# Reading a nanobody interface on a FabA-like domain, one mutant at a time

Target, a FabA-like domain protein from Massilia: MRDIDAPSLPPLRRAEIERLLPIAPEWILVERVVECRPPDYIRTCRRIEAGDAFVAAHVPGGAQSLRESVLIEFAQQSAYLLALLSRTEHDGASQPRPPERCSAQFLAPACVGELLVAEVTLDDTADGVVLHDATLSCDERIVCRVRMFAAPDPSAKRRVKSPASRVTAWEGRARRRDIPGAD

Starting binder, a nanobody: QVQLVESGGGLVQAGDSLRLSCAASGRTSGLWMMAWFRQAPGKEREFVAAILLSVDLTYYADSVRGRFTISKDNAKNTVNLRMNSLKSEDTAIYYCAALRLGRGANVYEPESYHYWGQGTQVTVSS

Where does the nanobody sit? It covers a patch made of the target's N-terminal loop (A6 to L12), the helix residues E16, R19 and L20, the loop at P38 and P39, and the stretch from L84 to A93. The patch is greasy at L9, L12, L20, L84 and L85, and charged at E16, R19, R87 and E89. Residues are numbered sequentially along each chain, not by an antibody scheme.

How does the starting design hold on? In CDR1, W32 lies against the target's L9 and P38. In CDR2, L52, V55, L57 and Y59 cover greasy residues, while S54 meets R87. In CDR3, L101 sits among P38, P39, S86 and T88, and V107 and Y108 rest on P10.

Structures and outcomes here are a computer model's predictions; nobody has observed them in an experiment. Each mutant is compared with the baseline, the best design so far, and replaces it only if predicted to bind better.

## 1. S29E + Y59K + R103D

What happens when three scattered positions change their charge? In CDR1, S29 touches the target's H90 and makes a backbone H-bond to it. In CDR2, Y59 rests on L9 and P10. In CDR3, R103 only grazes M1, R2 and I4. The mutations make these residues acidic, basic and acidic.

Result: The predicted effect is strongly negative, and the baseline stays. The model finds no placement it trusts, so there are no new contacts to read. Trading the Y59 ring for a charged chain beside L9 and P10 is a plausible cost, but the three mutations are not separated.

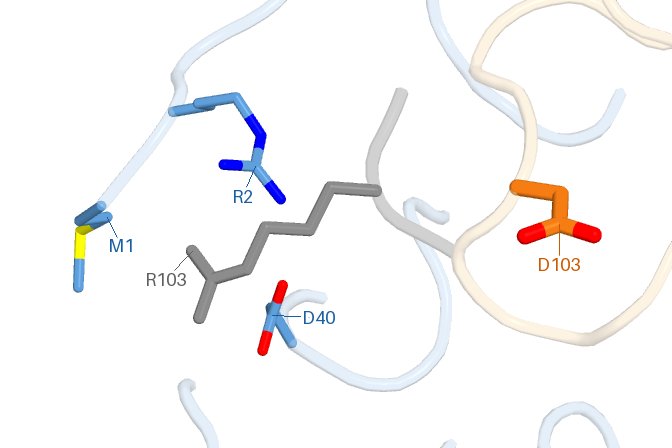
R103D laid onto the starting design's pose, with the old side chain gray, the new one orange and the target's M1, R2 and D40 blue. Dashes in these pictures mark polar contacts in a single prediction; a bond that most other predictions lack is treated as absent in the text.

## 2. S54R + L101P + Y108S

Can CDR2 take a long basic residue while two CDR3 side chains shrink? S54 touches the target's R87 and its side chain H-bonds to that residue's backbone. L101 fills the space among P38, P39, S86 and T88, and Y108 covers P10.

Result: The mutant falls far below the baseline in the prediction, a strongly negative effect, and is dropped. R54 reaches R87, T88 and E89 and H-bonds to the backbone of T88 and G92, though it also brings like charge close to R87. P101 keeps only T88, and S108 has no steady contact. The lost greasy surface in CDR3 probably hurts, but the test cannot divide the blame.

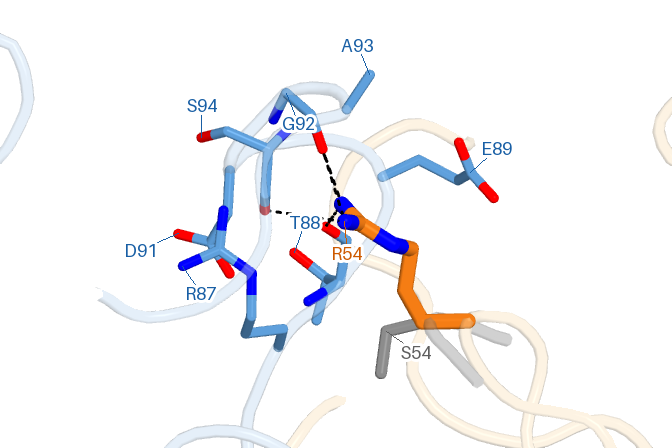
S54R beside the target's R87, T88, E89, D91, G92, A93 and S94.

## 3. L53N + L57I + Y108R

What if one leucine becomes polar, another changes shape, and the tyrosine becomes basic? In CDR2, L53 lies against the target's E89 and L57 against L12 and E16. Y108, in CDR3, is still on P10.

Result: The predicted effect is negative, and the baseline is kept. N53 gains an H-bond to E89. I57 holds E16 and picks up L20 but loses L12, R108 merely grazes P10, and the neighboring V55 lets go of L84. Thinner greasy contact may outweigh the new H-bond, though no single mutation can be singled out.

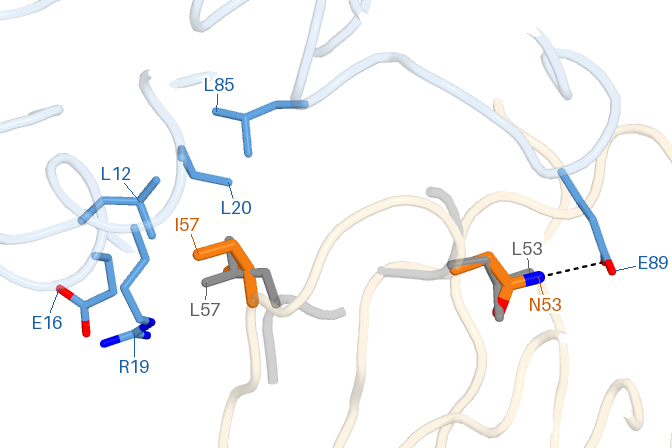
L57I and L53N beside the target's L12, E16, R19, L20, L85 and E89.

## 4. G30N + L53R

Would a basic residue at 53 suit the acidic E89? L53 already lies against that target residue, and G30, in CDR1, just grazes T88. The mutant adds an asparagine at 30 and an arginine at 53.

Result: The predicted effect is neutral, so the baseline is not replaced. The binder shifts on the target. N30 still only grazes T88, and R53 makes just light contact with T88, E89 and H90. L31 loses its backbone H-bond with E89, and L52 loses L9. Opposite charge alone, it seems, does not secure a firm contact here.

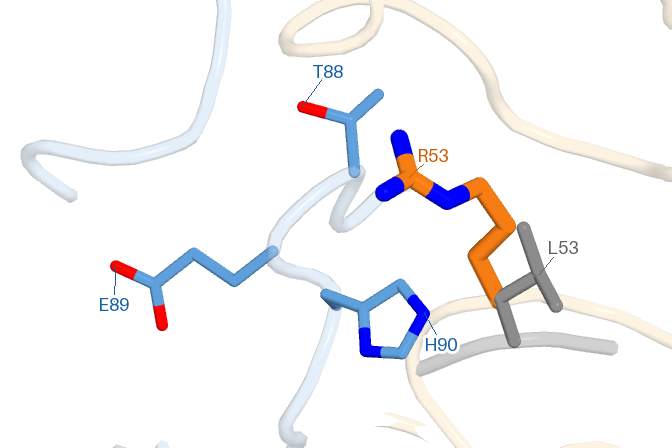
L53R beside the target's T88, E89 and H90.

## 5. L57S

How much does the leucine at 57 matter by itself? This CDR2 side chain covers the target's L12 and the flank of E16. Serine is smaller and polar.

Result: The predicted effect is negative, and the leucine stays in the baseline. S57 lightly touches L20 and L85 and no longer covers L12 or E16. W32 gains T88 and V107 gains L9, yet these do not make up for it. As this is a single mutation, the loss belongs to position 57, probably because serine offers too little greasy surface.

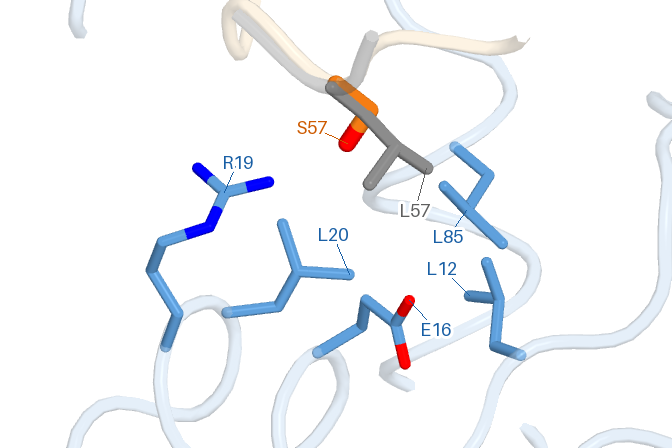
L57S beside the target's L12, E16, R19, L20 and L85.

## 6. S54R + N106R

What do two arginines do, one in CDR2 and one in CDR3? S54 has its contact with R87 and its side-chain H-bond to the R87 backbone. N106 only brushes the target's P7 and S8.

Result: The predicted effect is positive, and both mutations enter the baseline. R54 spreads over R87, T88 and E89 and H-bonds to the T88 backbone, despite the like charge of R87. R106 settles against A6. V107 trades P10 for L9, and L52 loses L9. The longer R54 probably helps by reaching more of the target, including acidic E89, but the pair is not separated.

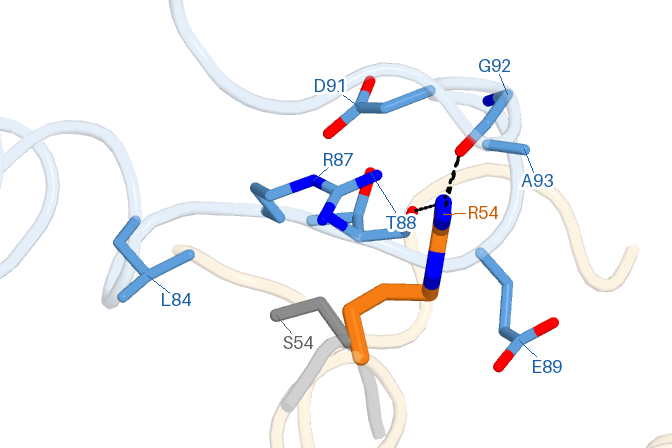
S54R beside the target's L84, R87, T88, E89, D91, G92 and A93.

## 7. S29G + G30S + M33A

Can CDR1 work with smaller side chains? In the new baseline, S29 rests on the target's H90, G30 grazes T88 and E89, and M33 grazes L9. The mutant swaps glycine and serine at 29 and 30, and trims M33 to alanine.

Result: Again the predicted effect is positive, and all three mutations are carried forward. G29 now makes backbone H-bonds to T88, E89 and H90. S30 grazes T88, and A33 has no steady contact. Elsewhere, L52 regains L9, and R54 gains G92 and a backbone H-bond to R87 but loses its bond to the T88 backbone. R106 leaves A6, and V107 leaves L9. The added backbone bonding is the likeliest benefit, with credit shared among the three.

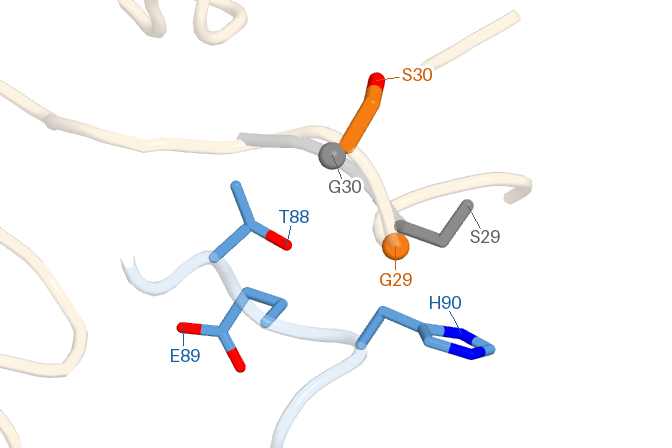
S29G and G30S beside the target's T88, E89 and H90.

## 8. Y108L

Does P10 need an aromatic partner? Y108 rests on this target proline near the end of CDR3. Leucine keeps the greasy character but removes the ring and its hydroxyl.

Result: The predicted effect is positive, and L108 joins the baseline. It still covers P10, while W32 gains S8 and V107 gains L9. A smaller, purely greasy side chain may let its neighbors settle closer, though the contacts only hint at this.

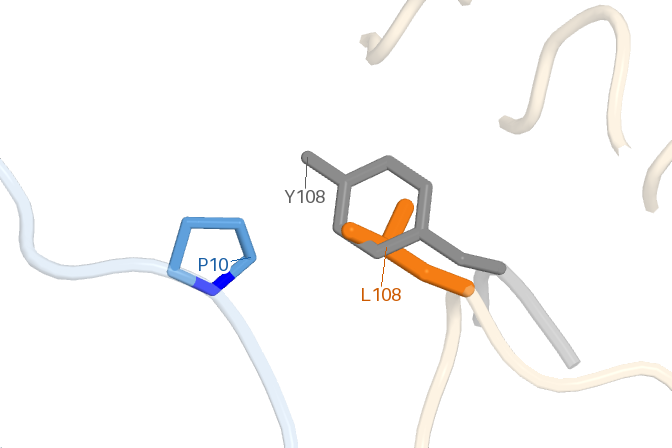
Y108L beside the target's P10.

## 9. G29T + G104H + L108I

What if two glycines gain side chains and L108 becomes its branched isomer? G29 makes backbone H-bonds to the target's T88, E89 and H90. G104 grazes D3 and I4, and L108 covers P10.

Result: The predicted effect is strongly negative, and the baseline holds. T29 keeps every backbone bond and adds contact with H90, so lost bonding there is not the explanation. H104 only grazes I4, I108 has no steady contact, W32 loses S8, and R54 comes close to the like-charged R87. Losing P10 may contribute, but the contacts do not fully explain so large a drop.

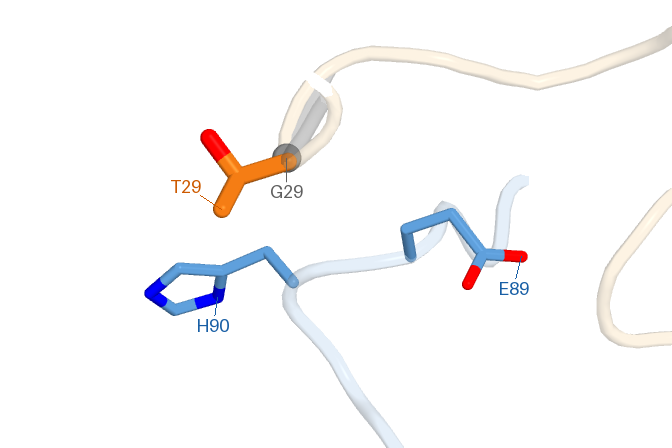
G29T beside the target's E89 and H90.

## 10. L57R

Could an arginine at 57 exploit the acidic E16? The baseline's L57 touches both that target residue and the greasy L12.

Result: No; the predicted effect is strongly negative, and L57 remains. The model cannot place the mutant with confidence, so any partner for R57 is unknown. A charged side chain is probably a poor match for L12, whatever E16 might offer.

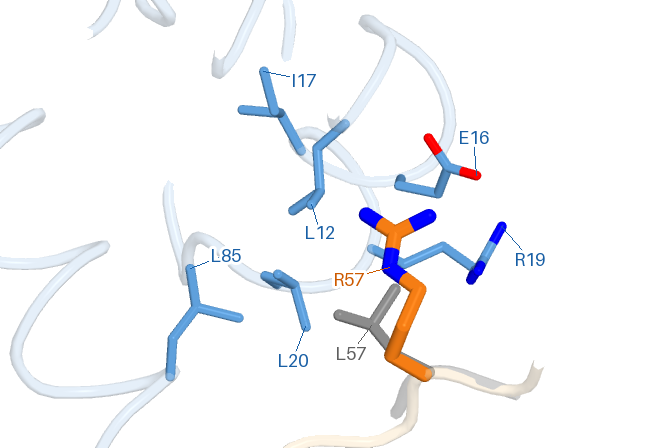
L57R laid onto the earlier design's pose, beside the target's L12, E16, I17, R19, L20 and L85.

## 11. L53R + G102F

Does arginine at 53 fare differently on the improved baseline, with a phenylalanine added in CDR3? L53 lies against the target's E89, and G102 grazes P38.

Result: The predicted effect is strongly negative, and neither mutation is kept. R53 does form a salt bridge with E89, and V55 gains L84. However, L31 loses its backbone H-bond with E89, W32 loses S8, and R54 loses its backbone H-bond to R87 while its charge comes close to that residue. F102 only grazes R2 and P38. The salt bridge seems not to repay the lost contacts, and the share due to each mutation is unknown.

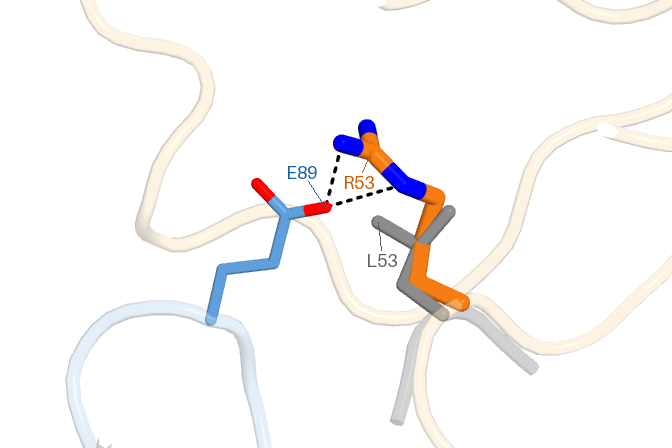
L53R beside the target's E89.

## 12. R54D + V107Y

What if the charge at 54 is reversed? R54 forms a salt bridge with the target's E89, touches R87, T88, E89 and G92, and H-bonds to R87 through its backbone and to the G92 backbone through its side chain. V107, in CDR3, shares a backbone H-bond with S8 and covers L9. It becomes a tyrosine.

Result: The predicted effect is strongly negative, and the baseline stands. There is no trustworthy placement to examine. An acid at 54 would give up the salt bridge and face E89 with like charge, a likely penalty, but V107Y may also contribute.

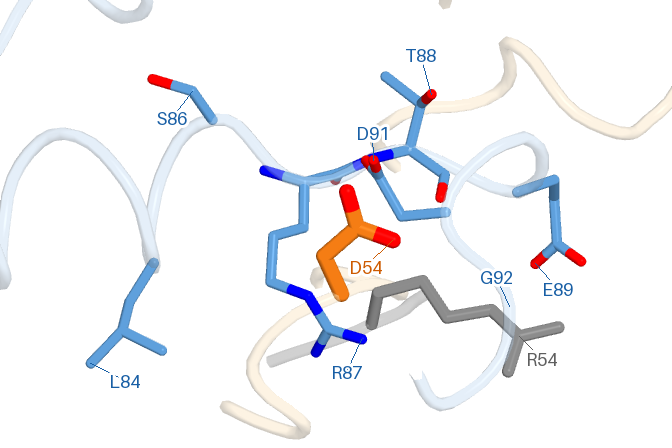
R54D laid onto the earlier design's pose, beside the target's L84, S86, R87, T88, E89, D91 and G92.

## 13. L52S + L101M + A105Y

How do one polar, one flexible and one bulky replacement fare together? L52 grazes the target's L85. L101 is surrounded by P38, P39, S86 and T88, and A105 makes a backbone H-bond to S8.

Result: Once more the predicted effect is strongly negative, and all three are discarded. The model is unsure where this mutant sits. The jump in size from alanine to tyrosine is one possible problem, but nothing here isolates it.

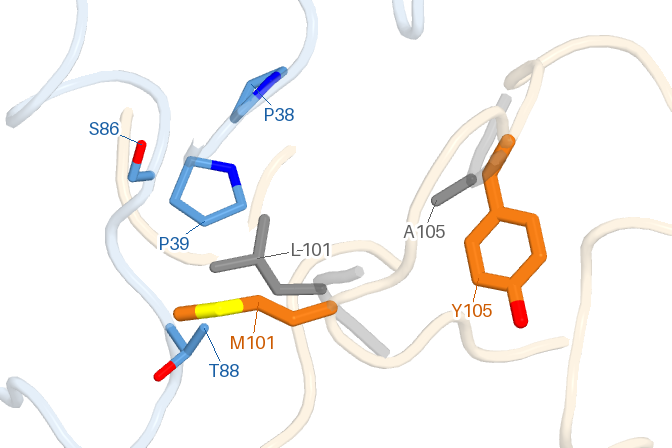
L101M and A105Y laid onto the earlier design's pose, beside the target's P38, P39, S86 and T88.

## 14. S30G + L101K + R106P

Can a lysine replace L101 while 30 returns to glycine and 106 becomes proline? S30 grazes the target's T88, L101 keeps its four neighbors, and R106 rests on A6.

Result: The predicted effect is strongly negative, and the baseline is unchanged. K101 actually keeps P38, P39, S86 and T88 and adds a side-chain H-bond to the S86 backbone. G30 still grazes T88. P106 only skims A6, P7 and S8, and A105 loses its backbone H-bond to S8. That lost bond may matter, as may lysine's charge beside the prolines; the mutations are not separated.

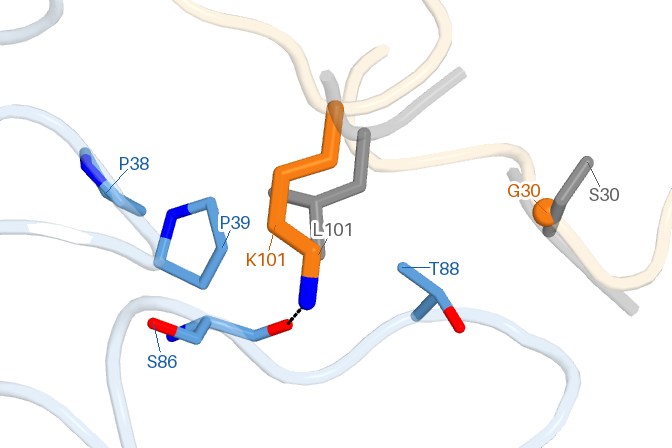
L101K and S30G beside the target's P38, P39, S86 and T88.

## 15. V55F

Is there room for a larger greasy residue at 55? V55, in CDR2, covers the target's L20 and L85. Phenylalanine is much bulkier.

Result: The predicted effect is strongly negative, and valine stays. F55 touches L20, L84 and L85, more than before, but the neighboring R54 loses its backbone H-bond to R87. The extra bulk probably disturbs the fit around it, so more greasy contact is not automatically better.

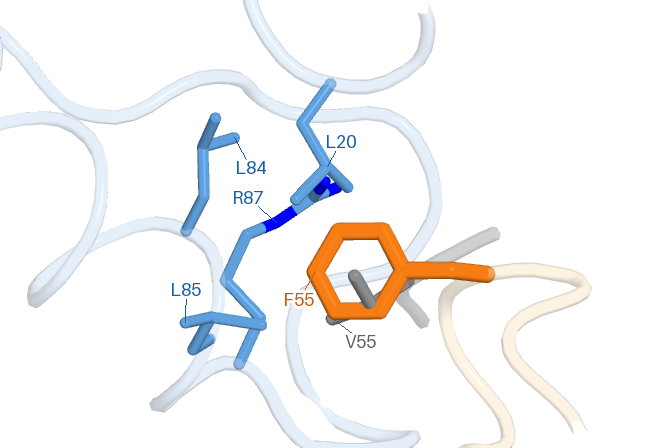
V55F beside the target's L20, L84, L85 and R87.

## 16. L101I

Does the exact shape of the greasy residue at 101 matter? L101 sits among the target's P38, P39, S86 and T88. Isoleucine has the same size but branches differently.

Result: Hardly; the predicted effect is neutral, and the baseline keeps leucine. I101 touches the same four residues, which fits two side chains of equal size and similar greasiness.

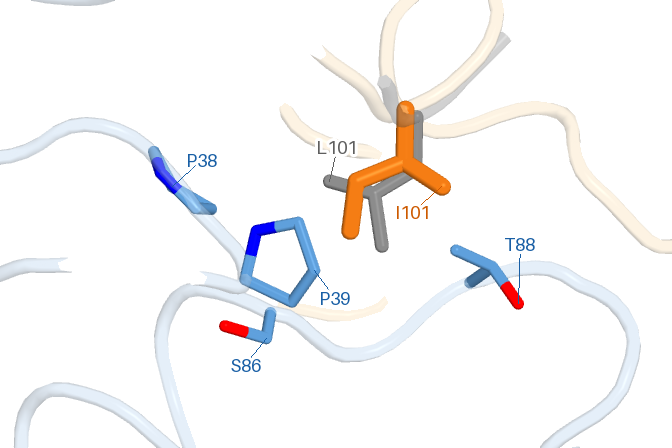
L101I beside the target's P38, P39, S86 and T88.

## 17. W32K + R54E

What happens when the CDR1 tryptophan becomes basic and R54 becomes acidic? W32 covers the target's S8, L9 and P38, and its side chain H-bonds to the L85 backbone. R54 has its salt bridge with E89 and its contacts along R87, T88 and G92.

Result: The predicted effect is strongly negative, and the baseline survives. The model offers no reliable placement. Lysine gives up the broad aromatic surface, and E54 would meet E89 with like charge. Both are likely costs, but they are tested only together.

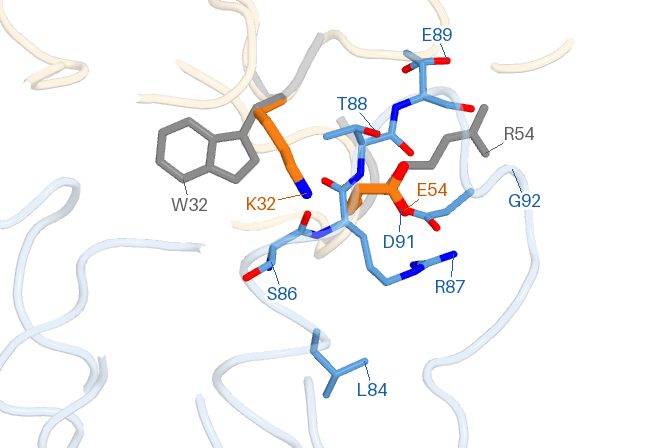
R54E and W32K laid onto the earlier design's pose, beside the target's L84, S86, R87, T88, E89, D91 and G92.

## The best design

Which design comes out on top? It is mutant 8, which carries S29G, G30S, M33A, S54R, N106R and Y108L. It is predicted to bind far better than the starting design.

Final binder: QVQLVESGGGLVQAGDSLRLSCAASGRTGSLWAMAWFRQAPGKEREFVAAILLRVDLTYYADSVRGRFTISKDNAKNTVNLRMNSLKSEDTAIYYCAALRLGRGARVLEPESYHYWGQGTQVTVSS

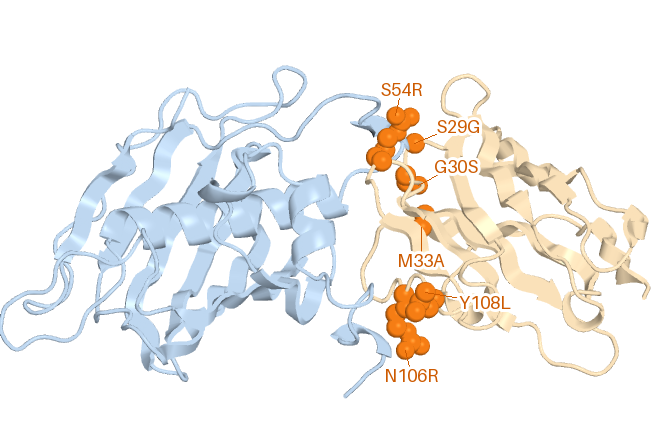
The whole final complex, with the target pale blue, the binder pale orange, and the side chains that differ from the start shown as orange spheres.

## What does this target want from a binder?

The predictions favor greasy side chains of the right size over the target's greasy patch. Position 57 is the clearest case: leucine covers L12 and E16, while serine and arginine, each tested alone, both lose. At 55, valine suits L20 and L85, and phenylalanine appears too large. At 101, leucine and isoleucine serve equally well among P38, P39, S86 and T88; proline, methionine and lysine appear only in losing combinations. At 108, leucine improves on tyrosine over P10, while serine, arginine and isoleucine all occur in losing groups.

Where does charge help? Arginine at 54 looks useful beside E89, although it arrives with N106R and also appears in one losing mutant. Both acidic replacements there fail in company, so an acid facing E89 is best avoided. At 53, arginine brings no gain in either test, even with a salt bridge to E89, so leucine remains the safer choice.

What else deserves protection? The backbone H-bonds from 29 and 31 to the stretch T88 to H90, and from 105 to S8, recur in the best model. W32 probably needs its aromatic surface over L9 and P38, though it is never tested alone. The predictions favor keeping these anchors, matching size before adding bulk, and keeping charge away from L12.